The target is the periplasmic chaperone for outer membrane proteins Skp, from Prevotellaceae.

Target sequence: MKKNFIRAFALLTLVGLTSACNNSAPKMDEEPEAVATTTGEGMRIAYIEIDTLTAQYEFAKEKSLELEKKGTNARNTIQAKTAQLDKNAQAFQQKLQSNGFTSREQAEAAQANLQREQQNIVALQQRLENELANEQQKFLQAFQDSLDNFLADYNKDKKYDMIVNKAAVLYADKRFDITTDVVNGMNRRYKKMTASDSTKTK

Starting nanobody, numbered sequentially along the chain: QVQLVESGGGLVQPGGRLRLSCAASGFFFFLMDMQWYRQSPGTERELVAAIKGLLGTTDYGDSVKGRFTISRDNAKTTVYLEMNSLKPEDTATYYCSATLDKQTYWGRGTQVTVSS

Predicted complex (target, then binder):
């Protein structure tokens, strides 16, 4: 019994040595997987493609259209007033050259009216530029606030250590990309807010 | 995030014409203030022309007023510089730039050479 046990132990030792050499070969220890696994386990990183988010986030799309319409309307207003001023200036010049004014006082009053019209157009343009700049700034701030607020809630479950803008990254594997999740989540939140506001106004 | 690619540069004789294009990629192009700058070796970049995003108002450097025209096409996300009556002193690398939310983005530039 003891001699047979010693022979069985010797066979087990030979199998153990063979398995240890095969399983723990230095080539497996040379693989960077342990370093990559340690780095991956120690830090959870995700990225967002902001260009994609701004193109697909419904709030951003709706506000972009609104701002673009306001800009076009402001431009059309200034162009129309400038075109009318040019017509009035041409009429003044023709009347002056044809001695069509009944007095010097009448001509001077007409010229003063043209100068006032020009000043009013310059003032209007400056006011519209300021109003549009303020609306642009409010839009960009509201976009950033919506993203920050969403990510704070989103990350309660996902527990990323860092969420970065892809534009600030030279290289990242696509597995870090959360853009679609963020777009879908922000759009769901936006739709809920819109539905809730409609209910409140009842 | 904004990428800008200039084209249309080249060699032209004095008095000649060129049209530069700047194709923009990125979001909210209609909000971007767009500019053309130029730089000769050993000098600082100088503003050539600017166009505002929303209102579309333009501004020009004194040396190019009346000869150059900036324009934009929001549907094509492209800014143009029409250059007429070119002079040897217009020889430079021309750069497109975009400003959004106080941040400025630059293209790689296109060379314009005005020489006999």
């Amino acid at each position: 019994m003891k001699k047979n046990f010693i022979r069985a132990f010797a066979l087990l030792t030979l199998v153990g040595l063979t398995s240890a050499c095969n399983n723990s070969a230095p080539k497996m220890d040379e693989e960077p997987e342990a370093v990559a696994t340690t780095t991956g386990e120690g830090m959870r990183i995700a990225y967002i493609e902001i260009d994609t988010l701004t193109a697909q986030y419904e709030f951003a799309k709706e506000k972009s259209l609104e701002l673009e319409k306001k800009g076009t309307n402001a431009r059309n207003t200034i162009q129309a007033k400038t075109a009318q001023l040019d017509k009035n200036a041409q009429a003044f010049q023709q009347k002056l050259q044809s001695n069509g004014f009944t007095s010097r006082e009448q001509a001077e009053a007409a010229q003063a009216n043209l100068q006032r019209e020009q000043q009013n157009i310059v003032a209007l343009q400056q006011r519209l530029e300021n109003e549009l700049a303020n609306e642009q700034q409010k839009f960009l701030q509201a976009f950033q606030d919506s993203l920050d607020n969403f990510l704070a809630d989103y990350n309660k479950d996902k527990k990323y250590d860092m969420i970065v803008n892809k534009a600030a990254v030279l290289y990242a594997d696509k597995r870090f990309d959360i853009t679609t999740d963020v777009v879908n989540g922000m759009n769901r939140r936006y739709k809920k807010m819109t539905a809730s506001d409609s209910t409140k106004t009842k | 995030q904004v990428q800008l690619v200039e084209s249309g540069g080249g060699l032209v004789q004095p008095g000649g014409r060129l049209r530069l294009s700047c194709a923009a990629s990125g979001f909210f192009f209609f909000l971007m203030d767009m500019q053309w700058y130029r730089q000769s070796p050993g000098t600082e970049r100088e503003l050539v022309a600017a166009i505002k995003g929303l209102l579309g108002t333009t501004d020009y450097g004194d040396s190019v007023k009346g000869r150059f025209t900036i324009s934009r096409d929001n549907a094509k996300t492209t800014v143009y510089l029409e250059m007429n009556s070119l002079k040897p002193e217009d020889t430079a690398t021309y750069y497109c730039s975009a400003t959004l939310d106080k941040q400025t983005y630059w293209g790689r530039g296109t060379q314009v050479t005005v020489s006999s």

Every structure and every effect on binding described here comes from computation, not from measurement.

The binder's Leu54, in CDR2, rests against the target's Leu132 and hydrogen-bonds through its backbone to Arg75. What does Leu54 to Trp do?

Prediction: The variant is less likely to bind, by the model, so the starting design remains the current lead. No reliable pose emerges, though the indole ring may simply be too bulky here.

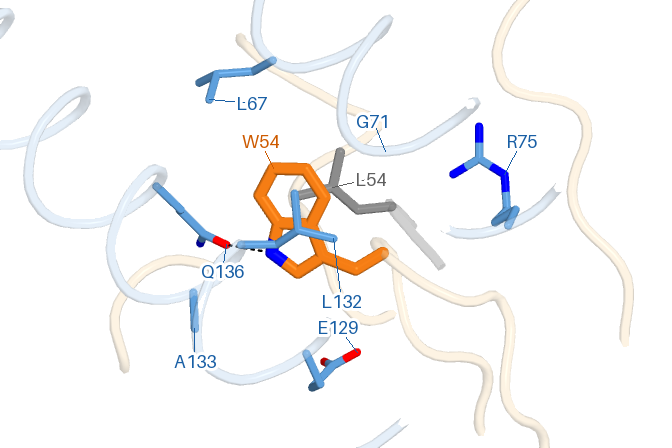
Leu54 to Trp, with the old side chain gray, the new one orange and target residues, including Arg75 and Leu132, blue. Only one of the repeated predictions is pictured each time, with dashes for its possible hydrogen bonds; a bond that most other predictions lack is treated as absent in the text.

What about Gly53 to Asp, at a neighbouring CDR2 position that only grazes the target's Arg75?

Prediction: Binding becomes less likely in the model, and Gly53 stays. The variant cannot be placed with confidence; perhaps this part of the loop tolerates a charge poorly, even near an arginine.

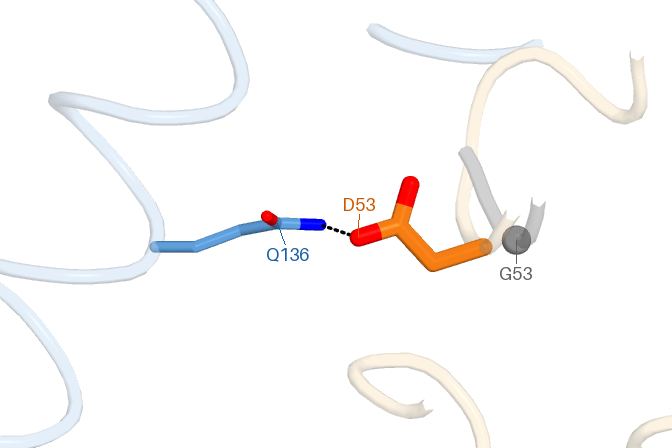
Gly53 to Asp beside the target's Gln136.

Leu31 in CDR1 lies against the target's Gln136 and Phe139, while Thr57 in CDR2 touches Gln125 and hydrogen-bonds to Glu129. How do Leu31 to Tyr and Thr57 to Val fare together?

Prediction: The model finds this variant less likely to bind, and neither mutation is kept. Its pose is uncertain. Tyrosine may crowd the site, and valine lacks threonine's hydrogen-bonding hydroxyl, so either could be responsible.

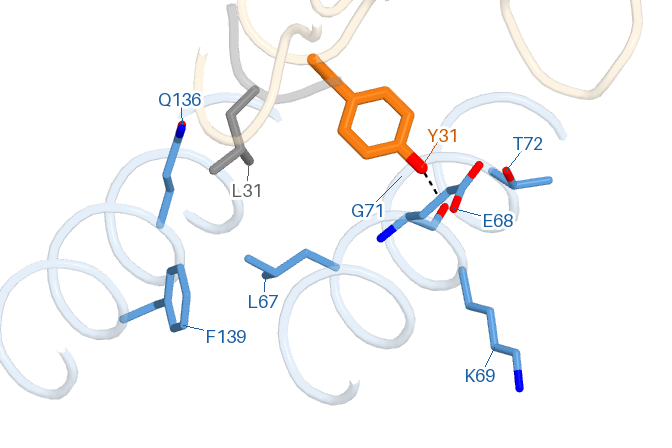
Leu31 to Tyr among the target's Leu67, Glu68, Gln136 and Phe139.

Asp101 in CDR3 sits against the target's Leu140. What follows from Asp101 to Leu?

Prediction: This design is far more likely to bind, by the model, and becomes the current lead. Leu101 meets the target's Gln137 as well as Leu140, although the binder's Thr57 loses its hydrogen bond to Glu129. The gain probably comes from giving a hydrophobic target residue a nonpolar partner in place of a carboxylate, which is costly to shield from water.

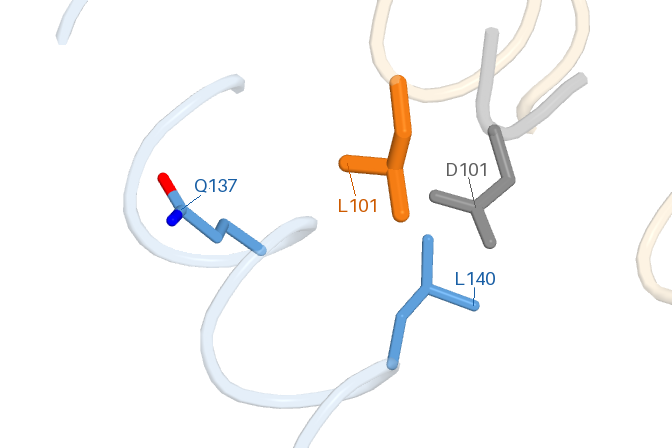
Asp101 to Leu with the target's Gln137 and Leu140.

Next door in CDR3, Leu100 also contacts the target's Leu140. What is the effect of Leu100 to Pro?

Prediction: The modelled chance of binding falls, and Leu100 is retained. Proline makes no lasting target contact, and the binder's Phe27 loses touch with the target's Ile50. Reduced hydrophobic cover and a constrained backbone are plausible causes.

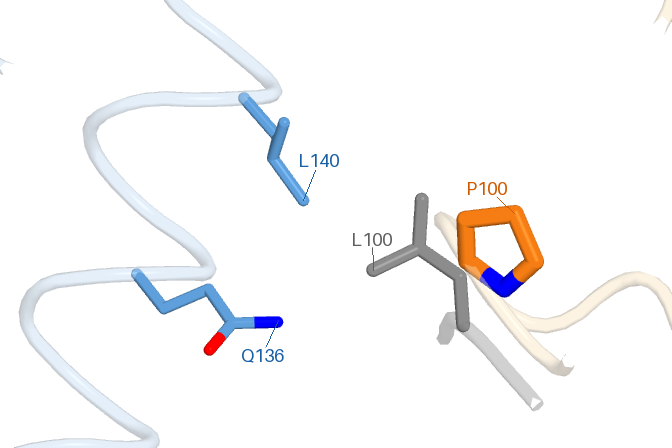
Leu100 to Pro near the target's Gln136 and Leu140.

Leu55 in CDR2 nestles against the target's Ala74, Arg75 and Glu129, with a backbone hydrogen bond to Arg75. How does Leu55 to Asp turn out?

Prediction: By the model, the variant is far less likely to bind, and it is dropped. There is no dependable pose to inspect, but aspartate gives up nonpolar surface and may be repelled by Glu129.

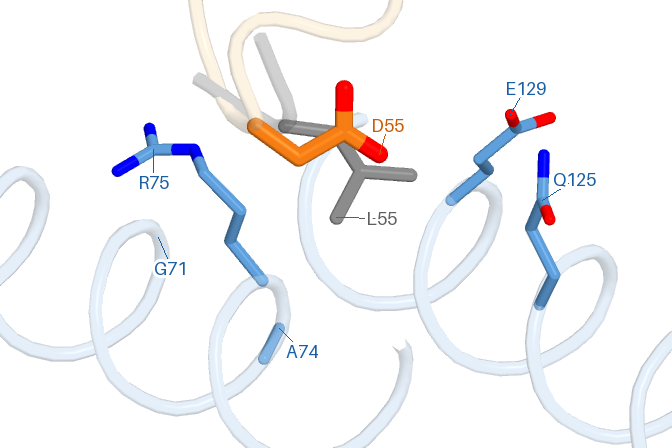
Leu55 to Asp, laid onto the earlier design's pose, near the target's Ala74, Arg75 and Glu129.

What happens with Gly56 to Phe, where CDR2 just brushes the target's Arg75?

Prediction: The result is more likely to bind, by the model, and takes over as the current lead. Phe56 now lies against Arg75, while the binder's Leu55 trades that contact for the target's Leu128, and the binder's Lys52 forms a salt bridge with Glu129. An aromatic ring suits arginine's flat, charged end, which may explain the gain.

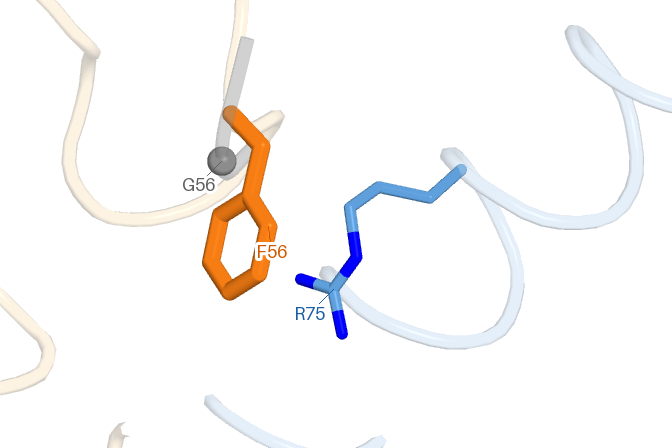
Gly56 to Phe beside the target's Arg75.

Phe30 in CDR1 covers the target's Ser64, Leu67 and Glu68, and Leu100 in CDR3 now only skims Gln136 and Leu140. What if one step combines Phe30 to Ala with Leu100 to Thr?

Prediction: Binding is far less likely, according to the model, and both are discarded. The pose shifts, with Ala30 reaching only Glu68 and Thr100 holding no steady contact. The binder's Phe28 gains the target's Ser64, while its Leu31 loses Leu140. Removing the broad ring is a likely cause, though this step does not isolate it.

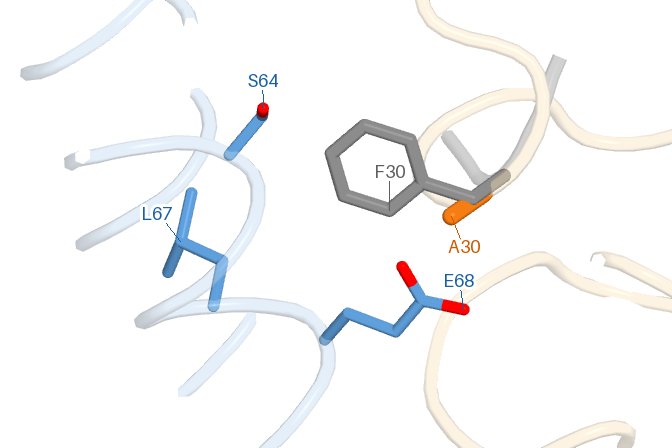
Phe30 to Ala with the target's Ser64, Leu67 and Glu68.

Met34 in CDR1 has no consistent contact with the target. Does Met34 to Val change anything?

Prediction: The variant is about as likely to bind as the current lead, by the model, and Met34 stays. Valine does not engage the target either, which probably accounts for this.

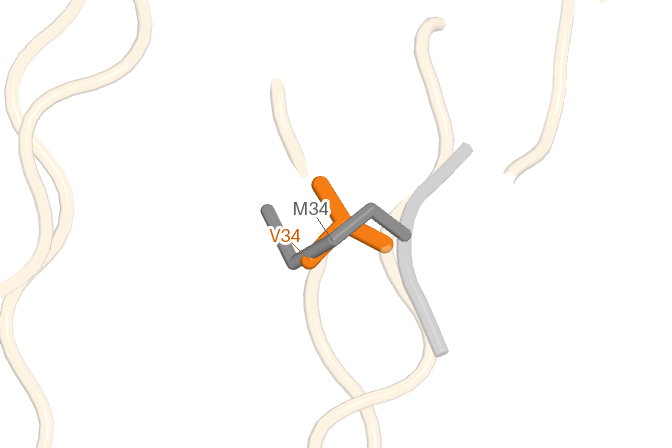
Met34 to Val, with no target residue close enough to draw.

In CDR2, Lys52 forms a salt bridge with the target's Glu129, and Leu55 contacts Ala74, Leu128, Glu129 and Leu132. What comes of Lys52 to Val together with Leu55 to Asn?

Prediction: The pair leaves the design far less likely to bind in the model, and the current lead stands. No trustworthy pose results. Losing the charge pair, putting a polar amide on a largely hydrophobic patch, or both could be the reason.

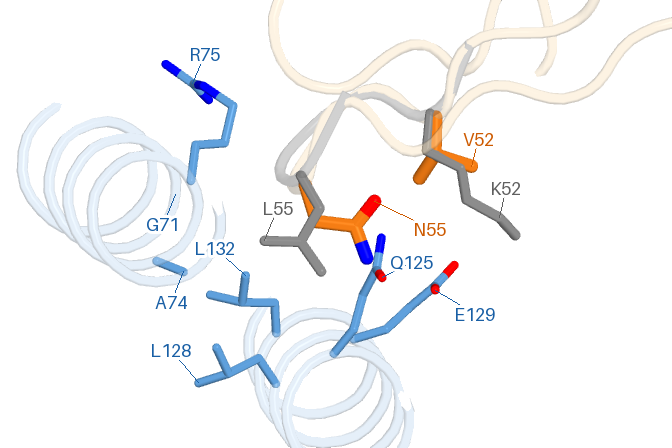
Leu55 to Asn and Lys52 to Val, laid onto the earlier design's pose, near the target's Ala74, Leu128, Glu129 and Leu132.

The binder's Leu54 now touches the target's Leu67 and Leu132, its backbone still bonded to Arg75. How does Leu54 to Asn compare?

Prediction: The modelled likelihood of binding hardly moves, so Leu54 remains. Asn54 keeps the backbone bond and Leu132 but not Leu67. The binder's Phe27 picks up the target's Leu140 and Phe143, and its Leu55 picks up Gln125. Taken with the tryptophan result, this suggests that modest size matters more here than hydrophobicity.

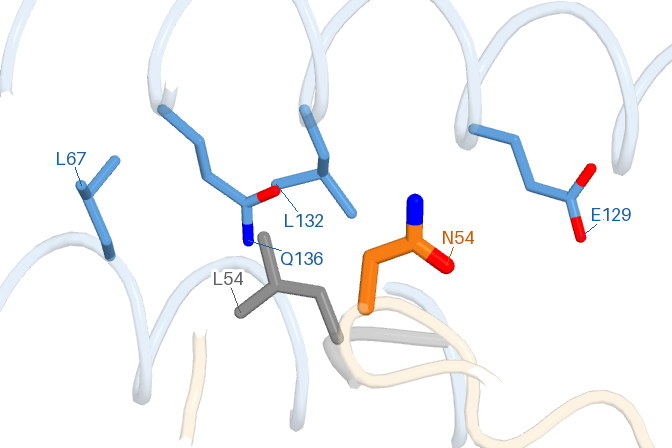
Leu54 to Asn near the target's Leu67 and Leu132.

Phe27 in CDR1 leans on the target's Thr54, and Gly53 in CDR2 now has no stable contact. What do Phe27 to His and Gly53 to Pro do together?

Prediction: They make the design more likely to bind, by the model, and both enter the current lead. His27 contacts the target's Ile50, Asp51 and Thr54, hydrogen-bonding to Asp51 through both backbone and side chain, while Pro53 grazes Gln136. The binder's Leu55 regains Arg75, and its Lys52 loses the salt bridge. The new hydrogen bonds or a stiffer CDR2 may help, but their shares cannot be separated.

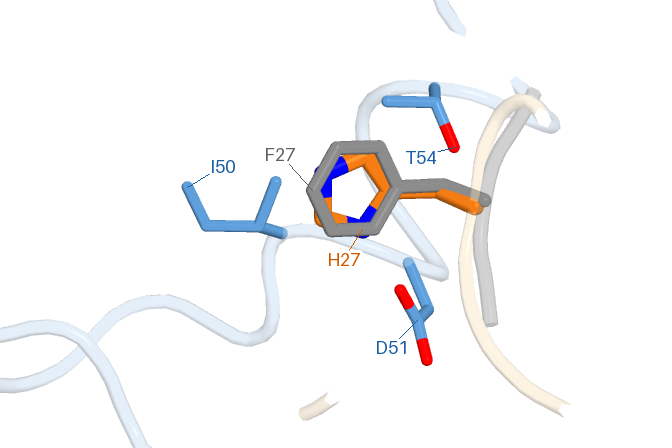
Phe27 to His with the target's Ile50, Asp51 and Thr54.

The binder's Met34 still makes no steady target contact. How does Met34 to Val behave in this new background?

Prediction: The model sees binding as about equally likely, and the mutation is left out. Valine again finds no lasting partner on the target.

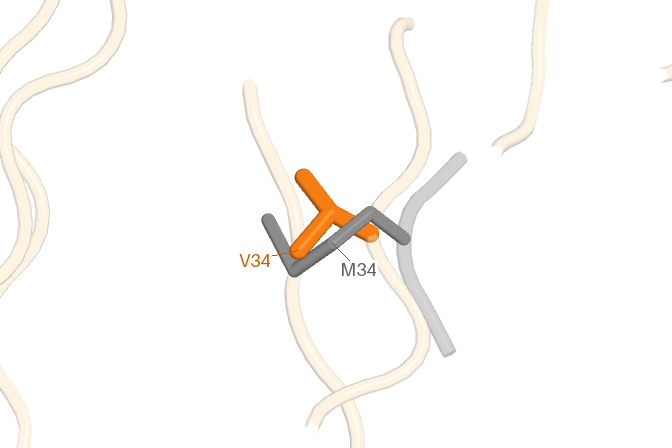
Met34 to Val, with no target residue near enough to show.

What about Pro53 to Lys, where the binder lightly touches the target's Gln136?

Prediction: With lysine the design is far less likely to bind, by the model, so Pro53 is kept. Lys53 settles against Gln136, the binder's Lys52 recovers its salt bridge to Glu129, and its Thr57 hydrogen-bonds to Gln125, while its Leu54 loses Leu67. These contacts do not readily explain so large a drop. As with aspartate, charge may be unwelcome here, or proline may be supporting the loop's shape.

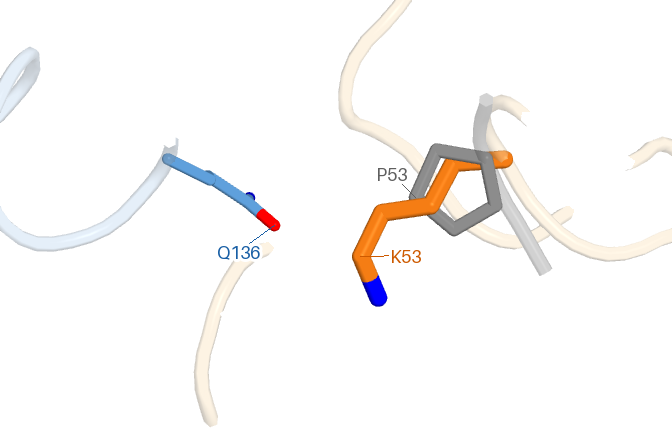
Pro53 to Lys beside the target's Gln136.

Leu101 in CDR3 rests on the target's Leu140. What does Leu101 to Val do?

Prediction: Binding is roughly as likely as before, by the model, and Leu101 stays. Valine still reaches Leu140, so a smaller nonpolar side chain seems sufficient.

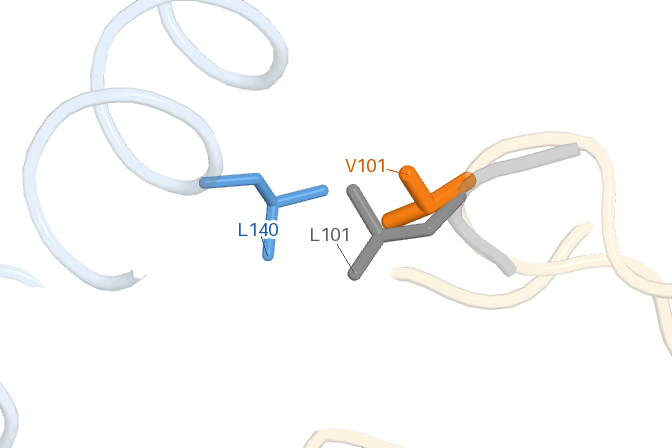
Leu101 to Val by the target's Leu140, with the old binder laid onto the new pose.

In CDR2, Leu55 contacts the target's Ala74, Arg75, Glu129 and Leu132, and Phe56 lies on Arg75. How do Leu55 to Tyr and Phe56 to His fare?

Prediction: The model makes this variant far less likely to bind, and neither mutation is adopted. Its placement is unresolved. Tyrosine may be too large for leucine's niche, and histidine may be a poorer partner for arginine.

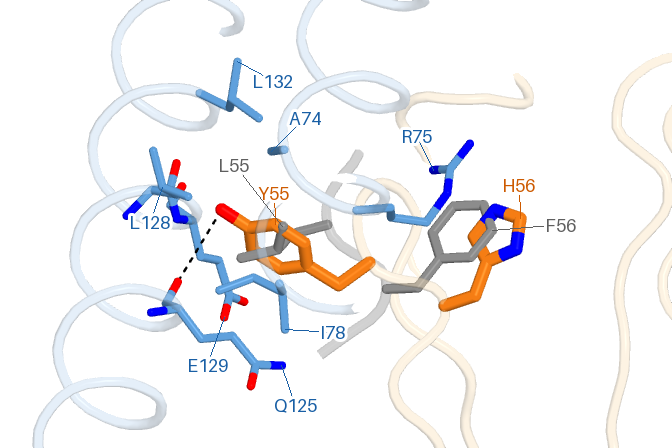
Leu55 to Tyr and Phe56 to His near the target's Ala74, Arg75, Glu129 and Leu132.

And Phe56 to Trp, changing only the binder's ring that lies on the target's Arg75?

Prediction: The design is about as likely to bind, by the model, and Phe56 is retained. Trp56 rests on the same arginine, suggesting that either large aromatic ring serves.

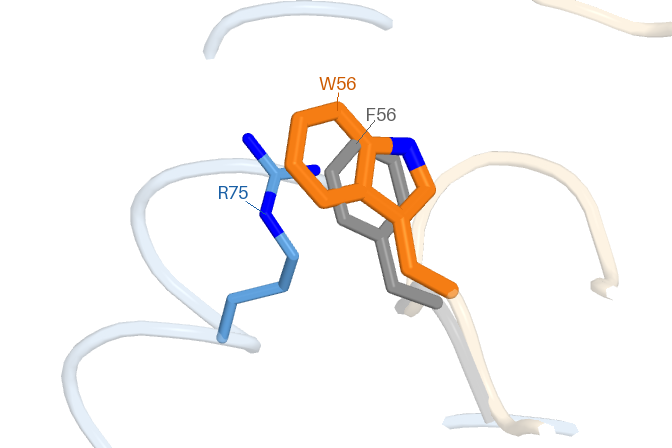
Phe56 to Trp beside the target's Arg75.

Which design comes out best overall?

It carries Phe27 to His, Gly53 to Pro, Gly56 to Phe and Asp101 to Leu. By the model, it is far more likely to bind than the starting nanobody, and its interface is predicted with confidence.

Final sequence: QVQLVESGGGLVQPGGRLRLSCAASGHFFFLMDMQWYRQSPGTERELVAAIKPLLFTTDYGDSVKGRFTISRDNAKTTVYLEMNSLKPEDTATYYCSATLLKQTYWGRGTQVTVSS

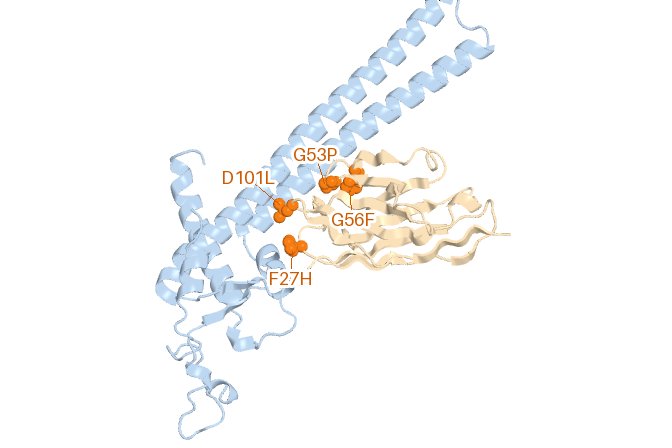
The whole final complex, with the target pale blue, the binder pale orange and the side chains that differ from the start as orange spheres.

What does this target want from a binder?

The predictions most clearly favor a nonpolar residue, leucine or valine, at binder position 101 against the target's Leu140, and phenylalanine or tryptophan at 56 against Arg75. In CDR1, the favored design lays Phe28 and Leu31 on the target's Phe139 and Leu140, and Phe30 across Ser64, Leu67 and Glu68. The binder's His27, bonded to the target's Asp51, is favored in combination with Pro53. In CDR2, Leu55 is preferred against the target's Ala74 and Leu132, while position 54 accepts leucine or asparagine, both of which keep the backbone bond to Arg75.

The predictions disfavor aspartate or lysine at binder position 53, tryptophan at 54, aspartate at 55 or 101, and proline at 100. They also argue against shrinking Phe30, or replacing Leu55 with asparagine or tyrosine, although those mutations appear only alongside others.